# Fitting a helical minibinder to a cyclophilin-like domain

How can a small helical protein cover a surface rich in aromatic rings while satisfying the polar groups among them? This site, on a cyclophilin-like domain-containing protein from Eubacteriales, sets tyrosines, phenylalanines and a tryptophan beside a glutamate and several amides. Burying rings is generally favorable, but burying a charge or a hydroxyl without a partner is costly.

Target sequence: MADNQIRVTVGSSSFIVNLEDNETAKALREMLADEDLTISASNYGGFEKVCQLGKTLPRNDNQITTEAGDVMLYSGNQIVFFYGANSWSYTKIGKVEASSIEELENVLSGSETEVILSLK

Starting binder, 83 residues: SEELLEALKKIFEALFEKTGDPKYAKYFLLRLFKRLRAKGVISEEEYEELRSFVYAHQKELAEYVEEKQEEVEEAEEEEEEEQ

A model of the two together, with the target as the first chain:
């Protein structure tokens, strides 16, 4: 897996996220170098799965209209995986690898309440 | 309209008290509109107009409830200091 990538596991499915070149994505990758993160998650709005990080990451929020595959930081402490459009203030973390986007709603919209982030 | 915005501010404040977060208050507000459409209380066209109105004013709604929360917190701090 490339240095700018992380793995996201939801139930029996997984996908790769290509990270932005920014302080937020760097901080996340550093956390994952120490250990994998198993995070509580919930679905909202019919277009996003929200993971409560339990810690804060650096923020540089901008008004963004999301699309499927966008990975955002909300309020400094929530990692959000989008499978649809929403407009709000976010810091971009990365984008789900293009080959996974077609199936992404199926992977993310379910009732799974746990997401695993890893470098491997 | 100004009348619609003022009505939505009141509903939004109640949803913000429930959620603690203006983004999630917005999601609950939109869910309410979806329920009204499903019950036939509003049309598809009315639903889309309300949805668009919320998106156009979401910053003002968020600022309104955050200002209200700050006012409450300041009042509580002043009461504690008077002891």
């Amino acid at each position: 897996m490339a240095d700018n990538q992380i793995r996201v596991t939801v139930g029996s499915s997984s996908f790769i996220v290509n990270l932005e070149d920014n302080e937020t994505a760097k901080a996340l990758r550093e956390m994952l170098a120490d250990e994998d993160l198993t995070i509580s998650a919930s679905n909202y709005g019919g277009f996003e799965k929200v993971c409560q990080l339990g810690k804060t990451l650096p923020r540089n929020d901008n008004q963004i209209t999301t699309e499927a595959g966008d990975v955002m930081l909300y309020s400094g402490n929530q990692i959000v995986f989008f499978y649809g459009a929403n407009s709000w203030s976010y810091t971009k973390i990365g984008k789900v690898e293009a080959s996974s986007i077609e199936e992404l709603e199926n992977v993310l919209s379910g009732s799974e309440t746990e997401v695993i982030l890893s470098l491997k | 309209s100004e009348e619609l915005l003022e009505a939505l501010k009141k509903i939004f404040e109640a949803l913000f008290e429930k959620t603690g977060d203006p983004k999630y208050a917005k999601y609950f507000l939109l869910r309410l509109f979806k329920r009204l459409r499903a019950k036939g209380v509003i049309s598809e066209e009315e639903y889309e107009e309300l949805r668009s109105f919320v998106y156009a004013h979401q910053k003002e709604l968020a600022e309104y409830v955050e200002e209200k929360q700050e006012e409450v917190e300041e009042a509580e701090e002043e009461e504690e200091e008077e002891q």

All structures and effects on binding here are a prediction model's plausible guesses, not measurements.

The binder initially engages mainly through helix 2, where Pro22, Lys23, Tyr24, Lys26 and Tyr27 meet the target's strands and loops. Its loop residue Asp21 and its helix 3 residues Tyr55 and Gln58 complete the interface. Each mutant is compared with the parent, meaning the best design so far, and replacements carry forward only when a mutant becomes the parent.

## p.Tyr24Phe and p.Tyr55Gln

Binder Tyr24 lies against target Tyr44 and Tyr74 and hydrogen-bonds to Gln78, while binder Tyr55 rests on target Ser87. The double mutant ranks worse, and the model cannot place it reliably. Phenylalanine lacks tyrosine's hydroxyl, so losing the bond to Gln78 may matter, but so may losing the ring at position 55.

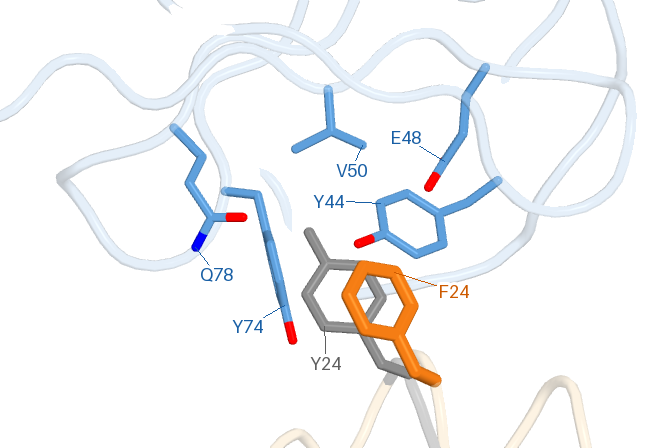
The p.Tyr24Phe replacement, with the old side chain in gray, the new in orange, and target residues including Tyr44, Tyr74 and Gln78 in blue. In every panel, a dashed line is a polar contact in that particular model; the text goes by what most predictions agree on, which may be fewer bonds.

## p.Lys23Tyr

Binder Lys23 forms a salt bridge with target Glu48, lies against Tyr74, Trp88 and Tyr90, and hydrogen-bonds to Tyr90. With tyrosine here, the design is a poorer predicted binder and has no dependable pose. Lysine offers a flexible hydrocarbon stem to the rings and a charge to the acid, a combination that tyrosine apparently cannot match in this parent.

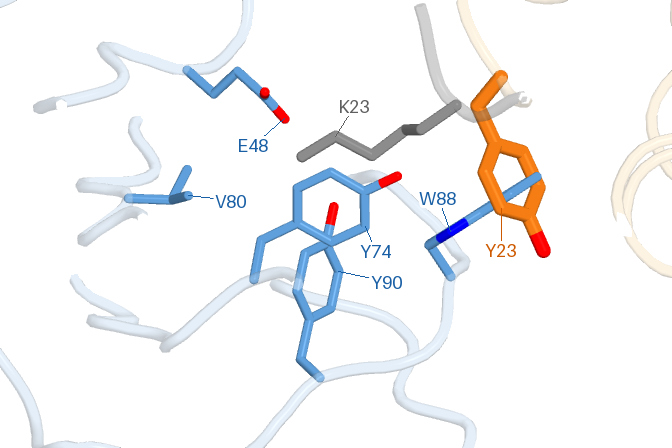
The p.Lys23Tyr mutant laid onto the parent's pose, near target Glu48, Tyr74, Trp88 and Tyr90.

## p.Arg31Glu

This replacement reverses the charge of binder Arg31, a helix 2 residue with no lasting target contact. The mutant ranks about the same, so the parent stays. Glutamate makes no stable contact either, which may explain the indifference.

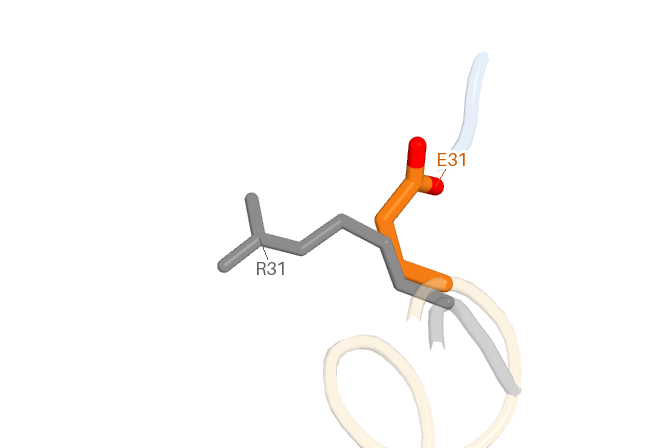
The p.Arg31Glu replacement, with no target residue near enough to draw.

## p.Ala75Gly

Binder Ala75, in helix 3, has no regular partner on the target. Removing its methyl group is computed to be favorable, and this mutant becomes the parent. Gly75 also stays clear of the target, while binder Lys23 loses its hydrogen bond to target Tyr90. The contacts do not explain the gain.

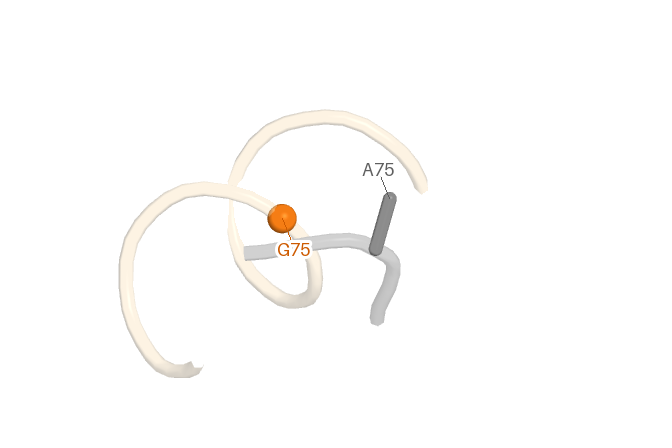
The p.Ala75Gly replacement, with no target residue in drawing range.

## p.Lys23Tyr and p.Leu36Met

Binder Lys23 still pairs with target Glu48 amid the aromatic rings, whereas binder Leu36, farther along helix 2, has no persistent target contact. Replacing both gives a mutant that ranks far lower. Its placement is uncertain. The missing salt bridge is a plausible cause, although methionine's share is not isolated.

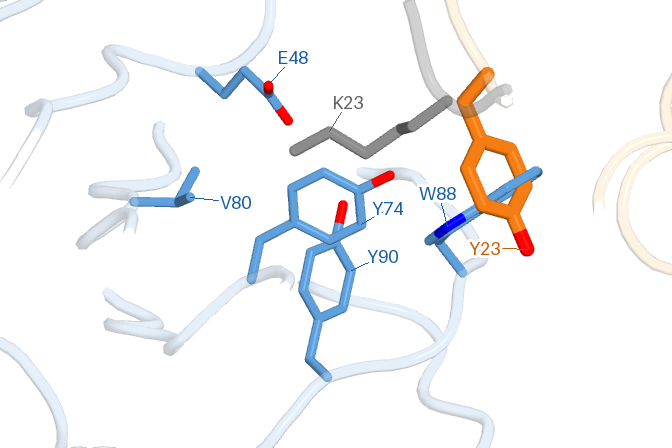
The p.Lys23Tyr replacement overlaid on the parent's pose, beside target Glu48, Tyr74, Trp88 and Tyr90.

## p.Arg31Glu on the Gly75 parent

Glutamate again replaces binder Arg31, which still holds no steady contact with the target. This time the mutant ranks worse, and no reliable complex emerges. No lost contact at position 31 accounts for this, but it shows that an outcome need not transfer between parents.

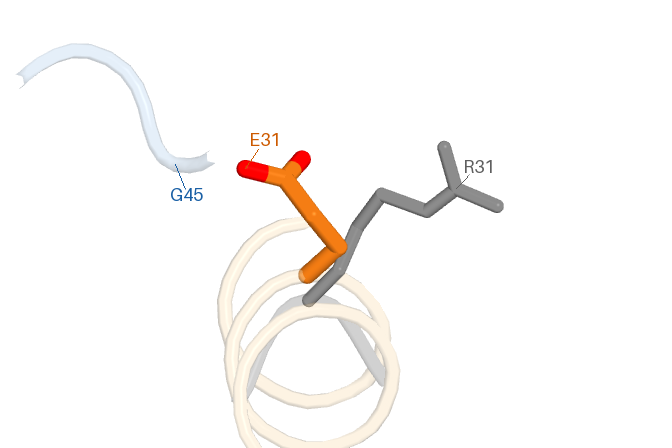
The p.Arg31Glu replacement near target Gly45.

## p.Lys23Leu and p.Tyr24Trp

Leucine removes the charge that binder Lys23 offers target Glu48. Tryptophan puts a larger ring where binder Tyr24 meets target Tyr44, Tyr74 and Gln78. By the model, this mutant is far less likely to bind, and its pose is unresolved. Lost polar partners, added bulk or both could be responsible.

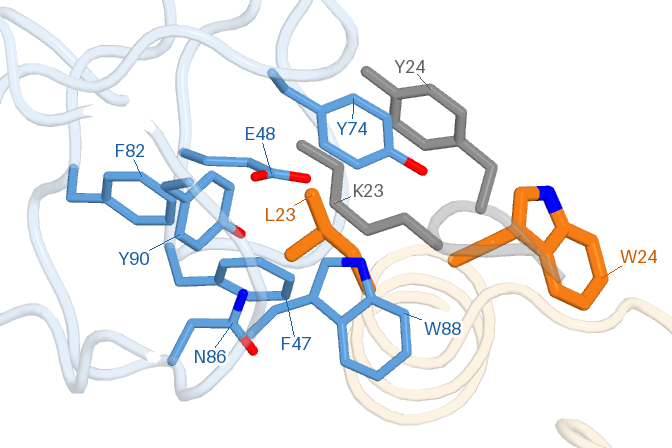
The p.Lys23Leu and p.Tyr24Trp replacements among target residues including Glu48, Tyr74, Trp88 and Tyr90.

## p.Tyr27Ile and p.Phe28Ala

Binder Tyr27 presses against target Tyr44, Phe47, Glu48 and Asn86, with hydrogen bonds to Glu48, Asn86 and Tyr90. Its helix neighbor Phe28 has no consistent target contact. Shrinking both is computed to be unfavorable, and the model finds no convincing placement. Removing adjacent rings may sacrifice too much packing, either at the interface or within the binder.

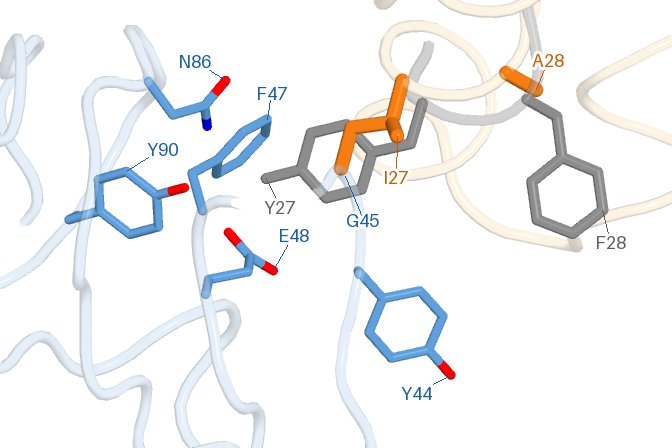
The p.Tyr27Ile and p.Phe28Ala replacements, with target residues including Tyr44, Phe47, Glu48 and Asn86.

## p.Lys23Tyr and p.Lys59Gln

Here the binder gives up two positive charges: Lys23, the partner of target Glu48, and Lys59, which sits in helix 3 without a stable target contact. The result is a far poorer predicted binder with no trustworthy pose. Suspicion falls on the interface lysine, though this pair alone cannot assign the blame.

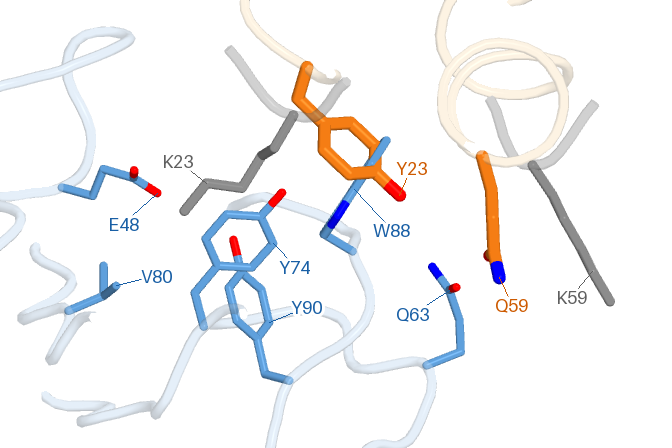
The p.Lys23Tyr and p.Lys59Gln mutant laid onto the parent's pose, with target residues including Glu48, Gln63 and Trp88.

## p.Lys23Tyr on the Gly75 parent

Only binder Lys23 changes now, at its seat between target Glu48, Tyr74, Trp88 and Tyr90. The mutant ranks far worse and cannot be positioned with confidence. Tyrosine alone therefore suffices for a large loss in this parent, without the replacements at positions 36 or 59.

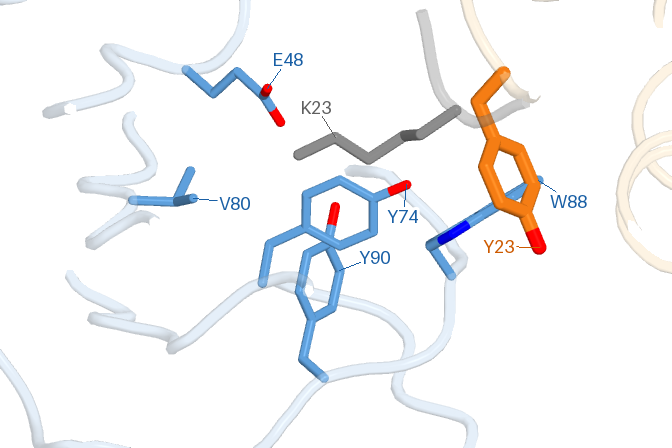
The single p.Lys23Tyr mutant on the parent's pose, near target Glu48, Tyr74, Trp88 and Tyr90.

## p.Lys23Tyr and p.Tyr27Ile

Binder Lys23 and Tyr27 lie one helical turn apart, and both engage target Glu48. Changing them together effectively moves the tyrosine back a turn. This mutant ranks far lower, with an uncertain pose. Whatever room isoleucine frees seems insufficient to make Tyr23 acceptable here.

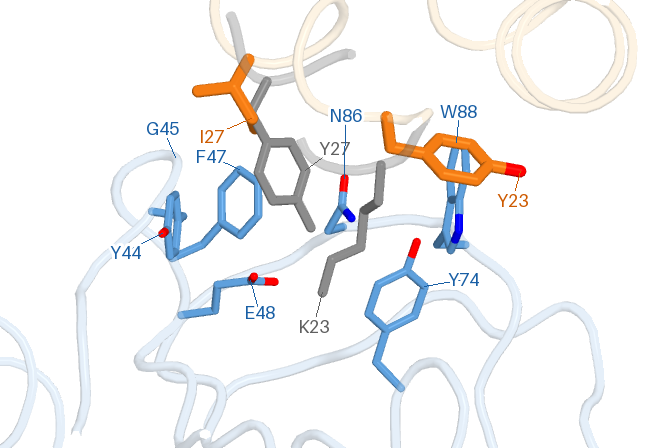
The p.Lys23Tyr and p.Tyr27Ile mutant overlaid on the parent's pose, near target Tyr44, Phe47, Glu48 and Trp88.

## p.Lys23Tyr and p.Arg31Glu

This pair removes binder Lys23's salt bridge to target Glu48 and reverses the charge of the binder's unengaged Arg31. It is computed to be strongly unfavorable. No clear binding mode appears, so Glu31 does not seem to rescue Tyr23 in this parent either.

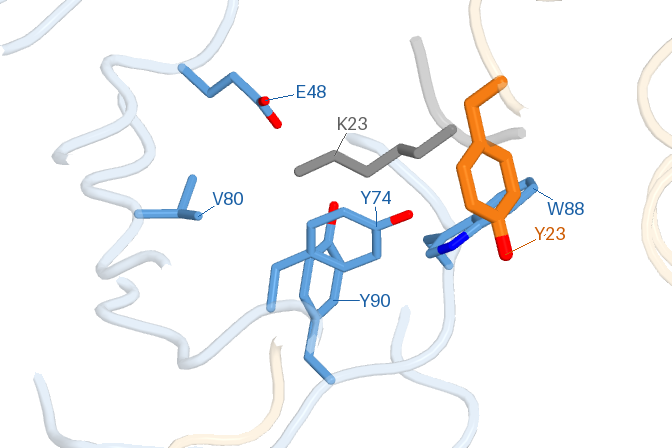
The p.Lys23Tyr replacement superimposed on the parent's pose, with target Glu48, Tyr74, Trp88 and Tyr90.

## p.Tyr27Ile and p.Arg31Glu

Isoleucine replaces binder Tyr27, which touches target Tyr44 and Phe47 and hydrogen-bonds to Glu48, Asn86 and Tyr90. Glutamate replaces binder Arg31, which lacks a regular target partner. The mutant ranks far better and becomes the parent, retaining Gly75.

Ile27 keeps the packing against Tyr44 and Phe47 without the hydrogen bonds, and Glu31 just grazes target Gly45. Binder Phe28 now settles against target Tyr44. The smaller residue at 27 may let a hydrophobic patch close up, which would fit the earlier loss when Ile27 came with Ala28. Still, isoleucine is never tested alone and glutamate alone gives no gain, so the credit belongs to the pair.

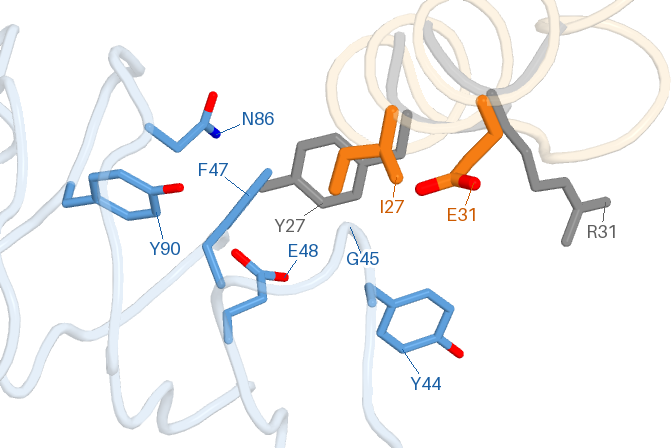
The p.Tyr27Ile and p.Arg31Glu replacements, with target residues including Tyr44, Gly45 and Phe47.

## p.Lys23Glu

In the new parent, binder Lys23 still bridges to target Glu48 and lies along Tyr74, Trp88 and Tyr90. Reversing its charge makes the design far less likely to bind, by the model. There is no reliable pose to inspect, but repulsion between two partly buried carboxylates is a likely reason.

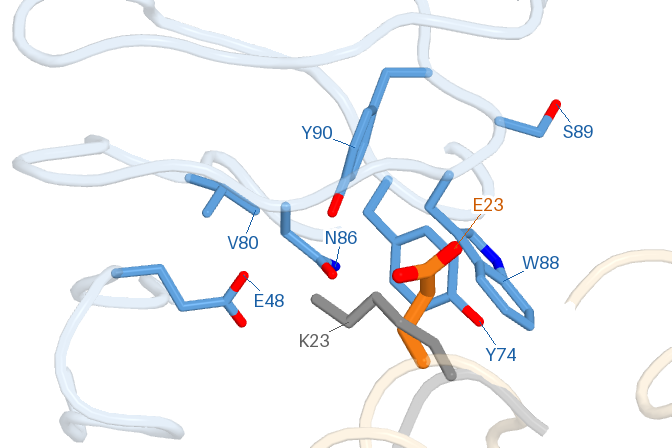
The p.Lys23Glu mutant laid onto the parent's pose, near target Glu48, Tyr74, Trp88 and Tyr90.

## p.Tyr55Ser

From helix 3, binder Tyr55 now hydrogen-bonds to target Asn86 as well as resting on Ser87. The serine mutant ranks far worse. Ser55 makes no lasting target contact, and binder Lys26 loses its own hydrogen bond to Asn86, although binder Lys23 regains one to target Tyr90. Serine keeps a hydroxyl but is probably too short to deliver it or to support this edge of the interface.

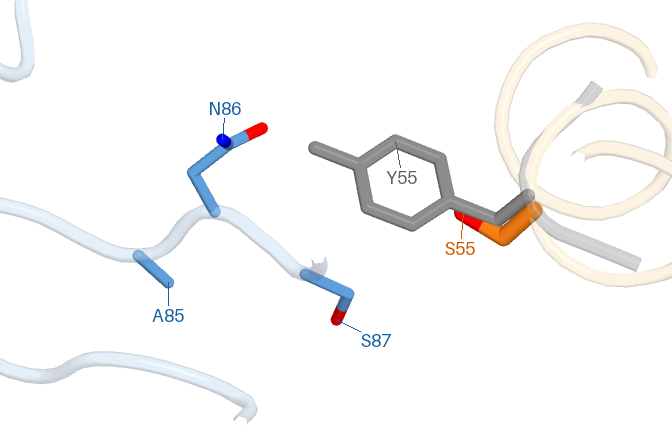
The p.Tyr55Ser replacement beside target Ala85, Asn86 and Ser87.

## p.Lys23Tyr on the Ile27, Glu31, Gly75 parent

Tyrosine again replaces binder Lys23, which pairs with target Glu48 and touches Tyr74, Trp88 and Tyr90. The mutant ranks higher and becomes the parent. Tyr23 keeps the contacts with those rings, lies against Glu48, and hydrogen-bonds to both Glu48 and Tyr90.

Binder Tyr27 once bonded to those same partners, so Tyr23 may be filling a vacated role. That cannot be the whole explanation, because Tyr23 fares badly with Ile27 when Glu31 is absent. It helps only with both present, and the contacts leave Glu31's part unexplained.

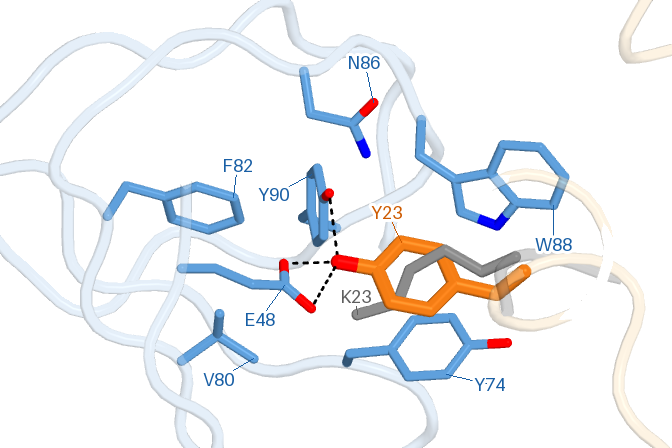
The p.Lys23Tyr replacement among target residues including Glu48, Tyr74, Trp88 and Tyr90.

## p.Lys23Tyr, p.Tyr27Ile, p.Arg31Glu and p.Ala75Gly together

The best design overall carries these four replacements. It is a far better predicted binder than the starting design, and its interface is modelled with confidence.

Final sequence: SEELLEALKKIFEALFEKTGDPYYAKIFLLELFKRLRAKGVISEEEYEELRSFVYAHQKELAEYVEEKQEEVEEGEEEEEEEQ

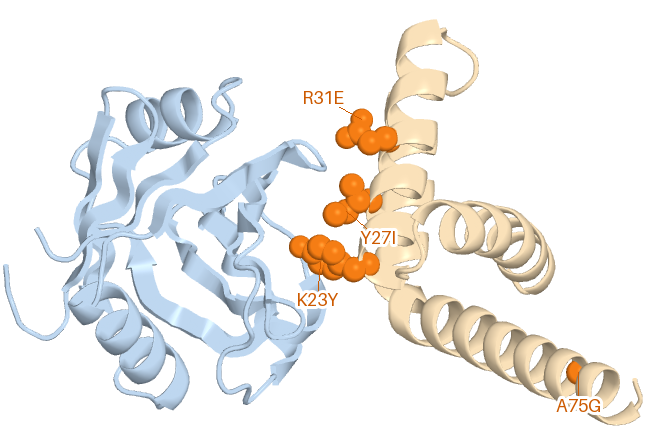
The whole final complex, with the target in pale blue, the binder in pale orange, and side chains that differ from the start as orange spheres.

## What this target wants from a binder

At the center, the predictions favor a side chain at binder position 23 that both packs against target Tyr74, Trp88 and Tyr90 and gives Glu48 a polar partner. Lysine serves, and tyrosine ranks higher only alongside Ile27 and Glu31. Nearby, they favor a hydrophobic patch, with binder Ile27 against target Tyr44 and Phe47, and binder Phe28 against Tyr44. Binder Tyr24 adds a ring against Tyr44 and a hydrogen bond to target Gln78, although it is never varied alone.

At the rim, the predictions favor tyrosine's reach at binder position 55, toward target Asn86 and Ser87. Other modelled contacts are untested by replacement: binder Pro22, Lys26 and Gln58 cover target Trp88, the latter two also bonding to the backbone of Ser87. Binder Asp21 bonds to target Tyr74, and binder Lys34 to the backbone of target Gly45.

The predictions argue against an acid at binder position 23, a short side chain such as serine at 55, and stripping the rings from 27 and 28 together. They also favor choosing positions 23, 27 and 31 as a set, since a replacement that ranks far worse in one parent can rank better in another.